Interviewer: The target is a Barstar family protein.

Target sequence: MWAPYDSQGRAAWLDLTTRAWRVPTPRPDRSGGEYHLDGRFVTDVPGLHCAIAEALLGPGRYFGREWNAFKDCLCGGFGVAPPFTLTWHDSEVAHRALADVVEDPEGQLSYFEEIVQLLERRGVTVVLR

Starting nanobody, numbered sequentially rather than by an antibody scheme: DVQLVESGGGVVQPGGSLRLSCVASGYTSDIRYMGWYRQAPGKEREKVAHIFHHHLTTYADSAKGRFTISRDESKNTVYLQMNSLRPEDTAAYYCRARYGYDYDSYWGQGTLVTVSS

Predicted structure:
Amino acid sequence: MWAPYDSQGRAAWLDLTTRAWRVPTPRPDRSGGEYHLDGRFVTDVPGLHCAIAEALLGPGRYFGREWNAFKDCLCGGFGVAPPFTLTWHDSEVAHRALADVVEDPEGQLSYFEEIVQLLERRGVTVVLR
Amino acid sequence: DVQLVESGGGVVQPGGSLRLSCVASGYTSDIRYMGWYRQAPGKEREKVAHIFHHHLTTYADSAKGRFTISRDESKNTVYLQMNSLRPEDTAAYYCRARYGYDYDSYWGQGTLVTVSS
Repeated sequence: MWAPYDSQGRAAWLDLTTRAWRVPTPRPDRSGGEYHLDGRFVTDVPGLHCAIAEALLGPGRYFGREWNAFKDCLCGGFGVAPPFTLTWHDSEVAHRALADVVEDPEGQLSYFEEIVQLLERRGVTVVLR
Repeated sequence: DVQLVESGGGVVQPGGSLRLSCVASGYTSDIRYMGWYRQAPGKEREKVAHIFHHHLTTYADSAKGRFTISRDESKNTVYLQMNSLRPEDTAAYYCRARYGYDYDSYWGQGTLVTVSS
């Protein structure tokens, strides 16, 4: 669904999921589960966030649209919380495509690598395939 | 905590090769990042290459095609194979490690590489 769009279209998809998925009451979180991410189309930052949300919660669901929102979602209240296991299939796609996307002026890790490190710091077991 | 010991530095002529080694000891099971950095006199320290999560390698532009980073998990060792060395590769080379769950970096003491005729 989001995969064939360019980065601007994927960002619009994320905005729609945010608006469509607003819930007035807290949802209980699941933890301890095993999830699989299809990495074949993770070619930009919006695509990364689309793919994560789809892996954890299913199509059309929300789990943050950028770095700060994603960090907040990992704290709970969005349907899943650490610990859990995430198997990232075809992770070389994101590794190559996001290699030059760096948030730190020193450029030590790419955005993809920072996401993996954040997940592991929050208690997610990440398996890169 | 992890301790890092580099070796393999030395003096070589332009076009030569060197292989650097960095042996990790202590608590090594959760290391997710190992990399090589270098600092030439009067310059800022810069990344040369790193290996993330066992197998994802990244190279600085100055290293691509000439240097290869690799890791031997059974020996807790990361290597930097340096080929086609140039005088501008002269620097102190440092090994760096980070855990997946931790902000702290651990550094070796460095090994000197001199490329001159």

Designer: All structures and binding effects here are model predictions, and experiments might show something different.

Interviewer: What does L56F do? The binder's Leu56, in CDR2, rests against target His95.

Designer: Predicted affinity is essentially unchanged, so the starting design remains the reference. Phe56 reaches target Ser91, Glu92, Phe112 and Leu128 as well as His95. There seems to be room for a ring, but touching more surface brings no clear benefit.

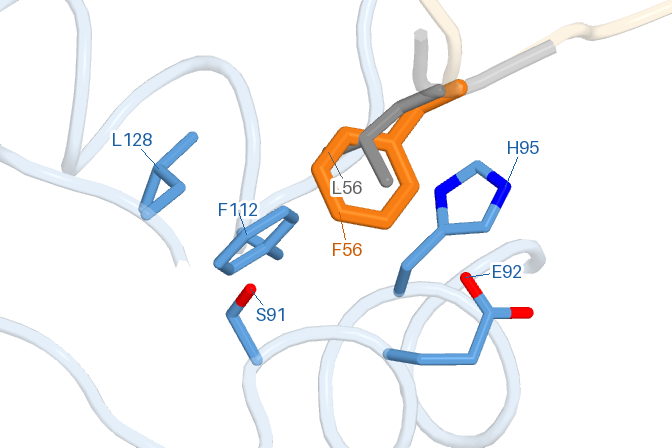
L56F, with the old side chain in gray, the new one in orange, and target Ser91, Glu92, His95, Phe112 and Leu128 in blue. Throughout, dashed lines are the polar contacts of just the one model drawn; the discussion ignores those that don't recur across predictions.

Interviewer: In CDR1, Arg32 lies against target Glu120 and forms a salt bridge with it. What about R32Y?

Designer: Predicted affinity decreases, and Arg32 stays. No reliable binding pose emerges for this design. A neutral tyrosine cannot form the salt bridge, which is the likely cost.

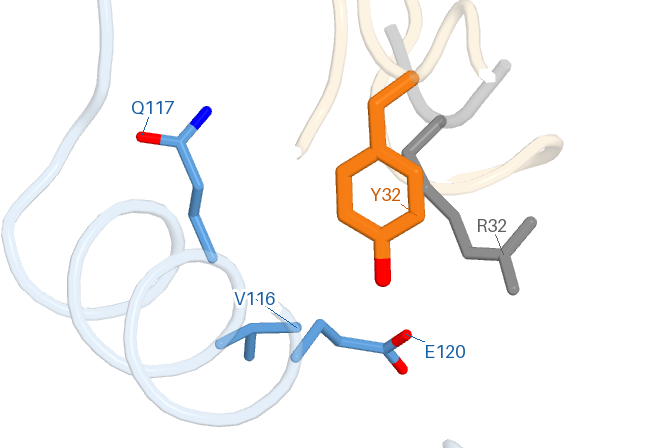
R32Y beside target Val116, Gln117 and Glu120.

Interviewer: R96Y+Y103L changes CDR3, where Arg96 grazes target Gln108 and Tyr103 leans on target Arg121. How does it fare?

Designer: Predicted affinity increases, making this the reference. Tyr96 settles against Gln108, and Leu103 touches target Gln117 along with Arg121. Binder Tyr33 gains a hydrogen bond to the Gln108 backbone, while binder Phe52 and His53 add contacts with target Gln117 and Glu120, respectively. A closer fit may explain the gain, though neither substitution can be credited alone.

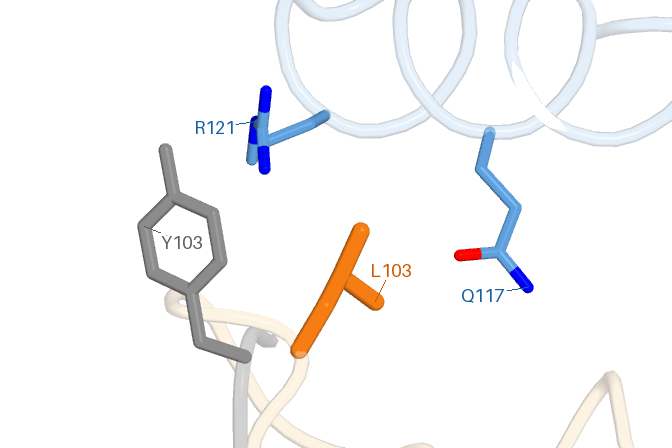
Y103L with target Gln117 and Arg121.

Interviewer: And T57I+T58G, in CDR2? The backbone of Thr57 hydrogen-bonds to target His95, and Thr58 only brushes target His95 and Glu113.

Designer: There is a large increase in predicted affinity, and both substitutions join the reference. The new residues hardly touch His95, but binder His50 now hydrogen-bonds to it, binder Tyr33 meets Glu113, and binder Phe52 meets target Phe112. The hydrogen bonds from binder Tyr33 and Lys47 to the target's Gln108 backbone disappear, as does binder Leu103's contact with target Gln117. The benefit looks indirect: perhaps the pair, with its flexible glycine, lets CDR2 sit differently.

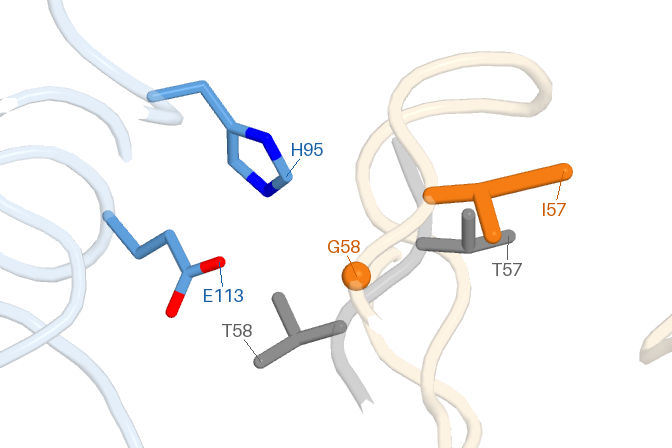
T57I+T58G near target His95 and Glu113.

Interviewer: Arg98 in CDR3 touches target Leu109, forms a salt bridge with Glu114 and hydrogen-bonds to Gln117, but sits near the target's positive Arg121. What happens with R98S?

Designer: Predicted affinity decreases sharply, so the reference stands. Ser98 only skims Leu109 and Gln117. New contacts form at target Gln108, but binder His50 loses target His95, and binder Phe52 loses target Phe112 and Leu128. Arginine's reach and charge probably outweigh any repulsion from Arg121.

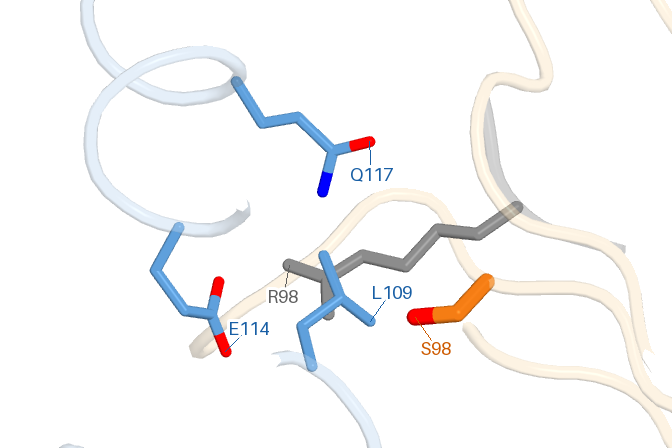
R98S with target Leu109, Glu114 and Gln117.

Interviewer: What about H50K? His50, in CDR2, hydrogen-bonds to target His95 and Glu113.

Designer: It brings a large decrease in predicted affinity and is dropped. The model cannot place this design with confidence. Lysine might seem a good partner for glutamate, but it can only donate hydrogen bonds, whereas histidine's compact ring can also accept them. That versatility and shape may be what this spot needs.

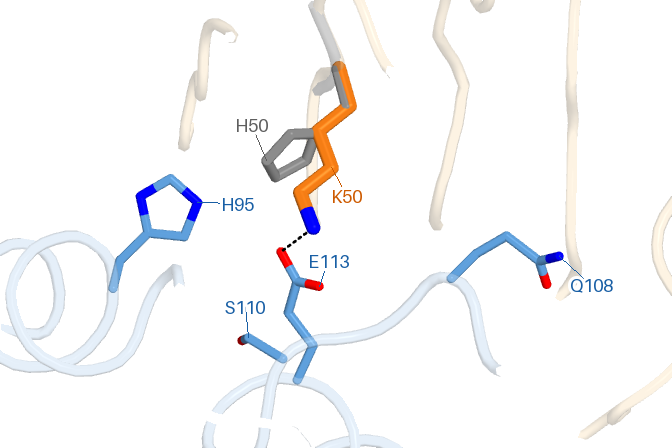
H50K among target His95, Gln108, Ser110 and Glu113.

Interviewer: Phe52 in CDR2 nestles among target Phe112, Glu113, Val116, Gln117 and Leu128, while Asp102 in CDR3 scarcely reaches target Arg121. What does F52H+D102Q do?

Designer: Predicted affinity decreases greatly, and neither substitution is kept. There is no dependable pose to inspect. A polar histidine plausibly suits that largely hydrophobic patch poorly, but D102Q could contribute too.

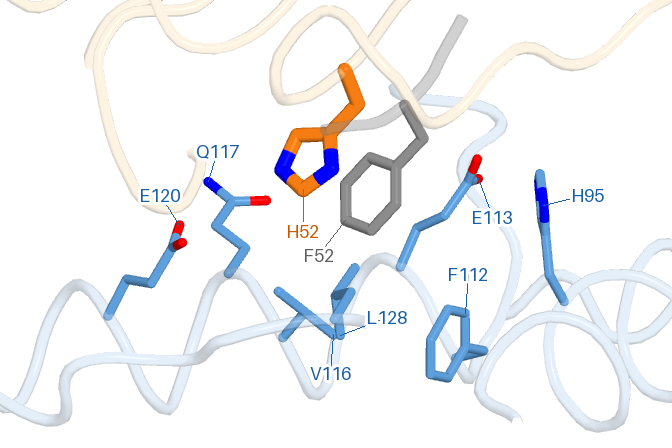
F52H with nearby target residues including Phe112, Val116 and Leu128.

Interviewer: And F52I alone, at that same patch?

Designer: Predicted affinity again decreases steeply, so Phe52 remains. The pose is uncertain, but this design isolates the position. Since isoleucine is also hydrophobic, the size and flat shape of the phenyl ring probably matter.

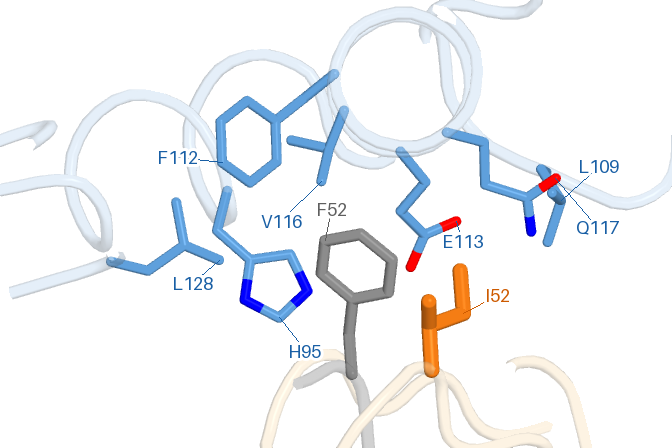
F52I with target residues including Leu109, Phe112, Val116 and Leu128.

Interviewer: F52V+R98S replaces both that ring and the arginine that pairs with target Glu114. What follows?

Designer: A large decrease in predicted affinity, leaving the reference as it is. No trustworthy pose results. Valine probably underfills the patch, but R98S is already costly alone, so valine's share is unknown.

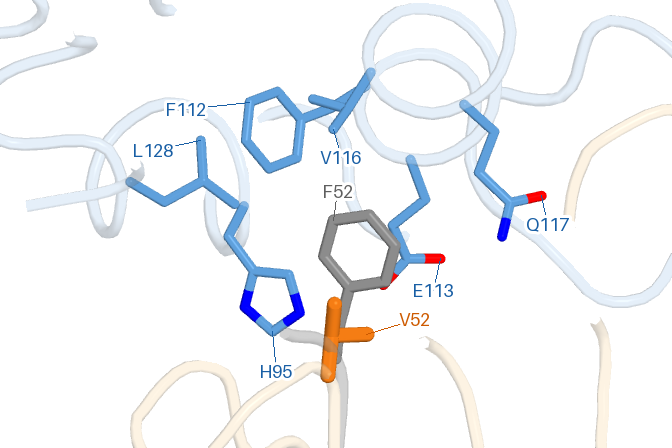
F52V laid onto the earlier design's pose, with target residues including Phe112, Val116 and Leu128.

Interviewer: How about Y96R+D102S? Binder Tyr96 lies against target Gln108, and binder Asp102 has only its glancing contact with target Arg121.

Designer: Predicted affinity decreases substantially, and the pair is set aside. The restored Arg96 touches Gln108 and hydrogen-bonds to it, and binder Tyr37 bonds to it too. However, binder Tyr33, His50 and Phe52 lose their respective contacts with target Glu113, His95 and Phe112. New bonds to the target's loop apparently cannot make up for a poorer fit on its helices, though either substitution could be responsible.

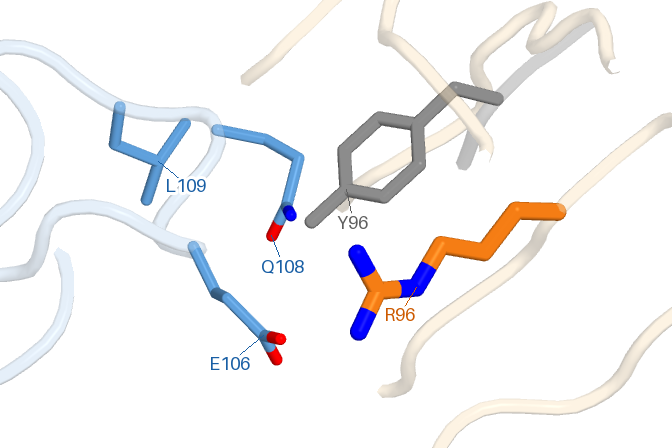
Y96R beside target Glu106, Gln108 and Leu109.

Interviewer: Gly100 in CDR3 makes only faint contact with target Gln117, Glu120 and Arg121. What does G100K do?

Designer: Predicted affinity increases, and this becomes the reference. Lys100 and its neighbor Tyr101 both come to rest on Glu120, while binder Phe52 loses Gln117. A long, positive side chain probably complements the glutamate, although no salt bridge is predicted for it.

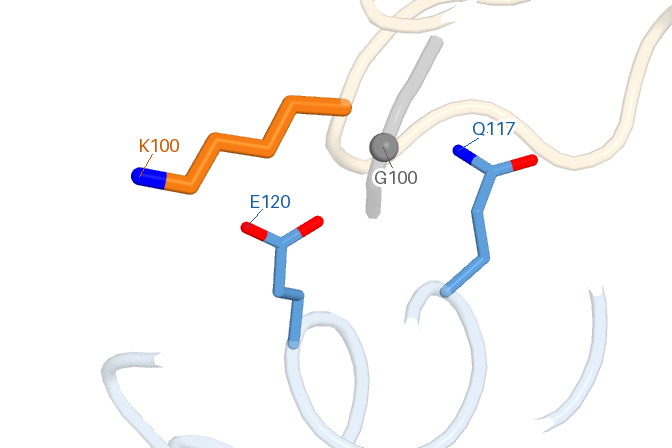
G100K with target Gln117 and Glu120.

Interviewer: Then what about Y101K, replacing the tyrosine that now touches target Glu120?

Designer: Predicted affinity holds about level, so the reference keeps Tyr101. Lys101 finds no lasting contact with the target, while binder His53 gains one with target Val116. The tyrosine's contact seems dispensable, and extra positive charge without a partner appears to add little.

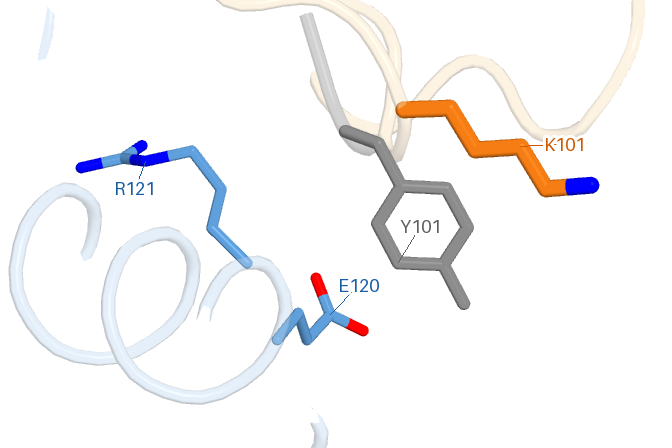
Y101K near target Glu120 and Arg121.

Interviewer: Tyr33 in CDR1 sits against target Leu109 and Glu113, and Ile57 in CDR2 just grazes target His95. How does Y33W+I57M fare?

Designer: The decrease in predicted affinity is large, and neither is carried forward. Trp33 keeps Leu109 but loses Glu113, and Met57 remains peripheral. Despite new contacts at target Glu120 and Arg121, binder Tyr37 and Tyr96 lose target Gln108, and binder His50 loses its bond to His95. The bulkier tryptophan may displace its neighbors, but an effect of methionine cannot be excluded.

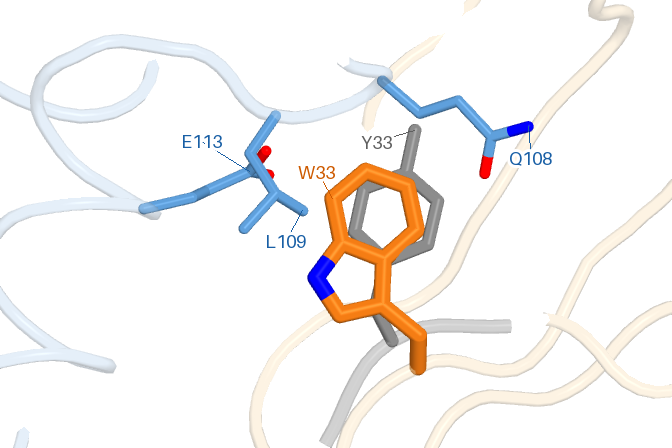
Y33W with target Gln108, Leu109 and Glu113.

Interviewer: R98E reverses the charge of the binder arginine that engages target Leu109, Glu114 and Gln117, close to Arg121. What is the result?

Designer: Predicted affinity decreases strongly, and Arg98 stays. Glu98 gives up those interactions and only brushes Arg121. Binder Tyr33, His50 and Phe52 also lose contacts, though Phe52 picks up others. Repulsion from Glu114 may contribute, but serine also fares badly here, so losing arginine's interactions is the simpler explanation.

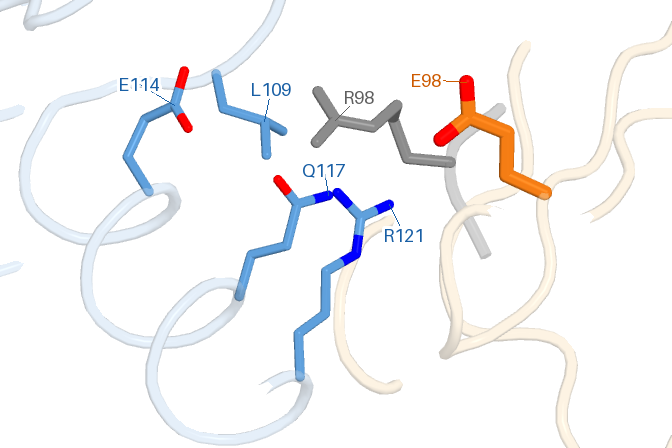
R98E among target Leu109, Glu114, Gln117 and Arg121.

Interviewer: Tyr99 in CDR3 hydrogen-bonds to target Gln117 through its backbone. What happens with Y99N?

Designer: Predicted affinity decreases, so Tyr99 is retained. Asn99 hardly meets Gln117. Binder Arg32 and Tyr101 lose their packing against target Glu120, and binder Leu103 loses target Arg121, although CDR2 gains some contact. The tyrosine may help shape CDR3, which would explain how a side chain can matter when the bond comes from the backbone.

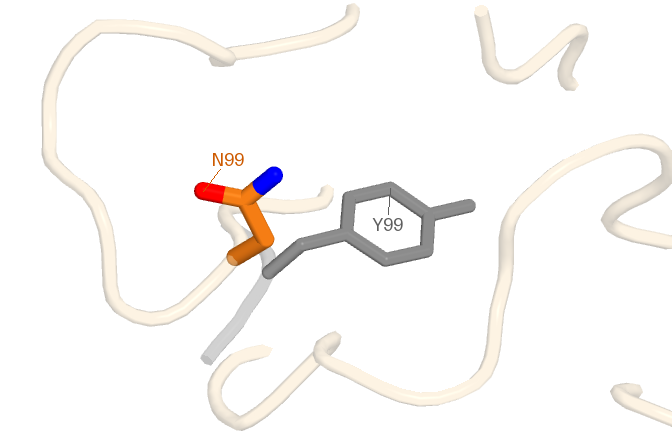
Y99N, with no target residue close enough to be drawn.

Interviewer: And Y33K+G58S? Binder Tyr33 contacts target Leu109 and Glu113, while binder Gly58 is at the fringe of target His95.

Designer: Predicted affinity decreases a great deal, and the reference is unchanged. Lys33 forms a salt bridge with Glu113 and a hydrogen bond to the target's Gln108 backbone, but the Leu109 contact goes, and binder Arg98 loses its salt bridge with target Glu114. The new charge pair may come at the expense of a more useful one. Serine could also restrict the backbone at position 58, and the two effects cannot be separated.

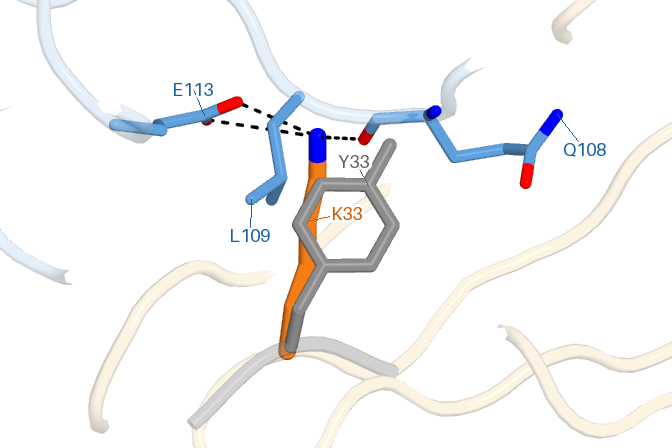
Y33K beside target Gln108, Leu109 and Glu113.

Interviewer: Which design is best overall?

Designer: The one carrying T57I+T58G+R96Y+G100K+Y103L. Its predicted affinity is far above that of the starting design, and its interface is modelled with confidence.

Final sequence: DVQLVESGGGVVQPGGSLRLSCVASGYTSDIRYMGWYRQAPGKEREKVAHIFHHHLIGYADSAKGRFTISRDESKNTVYLQMNSLRPEDTAAYYCYARYKYDLDSYWGQGTLVTVSS

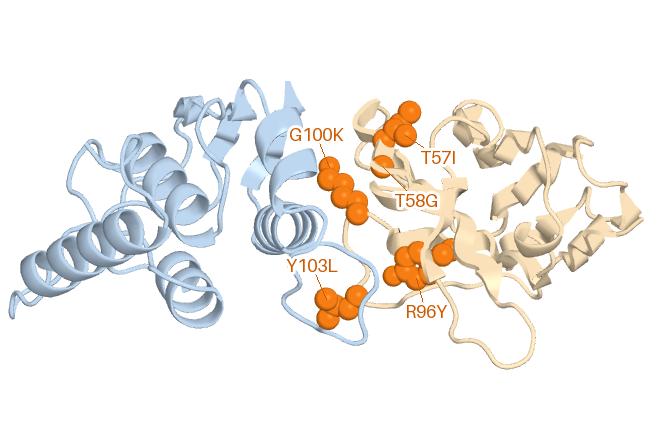
The whole final complex, with the target in pale blue, the binder in pale orange and side chains that differ from the start as orange spheres.

Interviewer: So what does this target want from a binder?

Designer: The predictions most clearly favor keeping the binder's Phe52, His50 and Arg98. Phe52 supplies a hydrophobic aromatic ring for target Phe112, Val116 and Leu128. His50 hydrogen-bonds to target His95 and Glu113, and Arg98 extends a long, positive side chain to target Glu114 and Gln117.

Around that core, they favor positive side chains at binder positions 32 and 100, facing target Glu120, and tyrosine at 99. With less certainty, because the evidence comes from paired substitutions, they favor binder tyrosines at 33 and 96 against the target's Gln108 and Leu109 loop, leucine at 103 against target Arg121, and Ile57 with Gly58 in CDR2. Binder positions 56 and 101 each tolerate the one alternative tried.

The predictions argue against replacing the binder's Phe52 with a smaller side chain, swapping His50 for lysine, or removing the positive charge at 32 or 98. They also warn against gaining a contact at the core's expense: several designs with new hydrogen bonds or a new salt bridge lose central contacts and have far lower predicted affinity.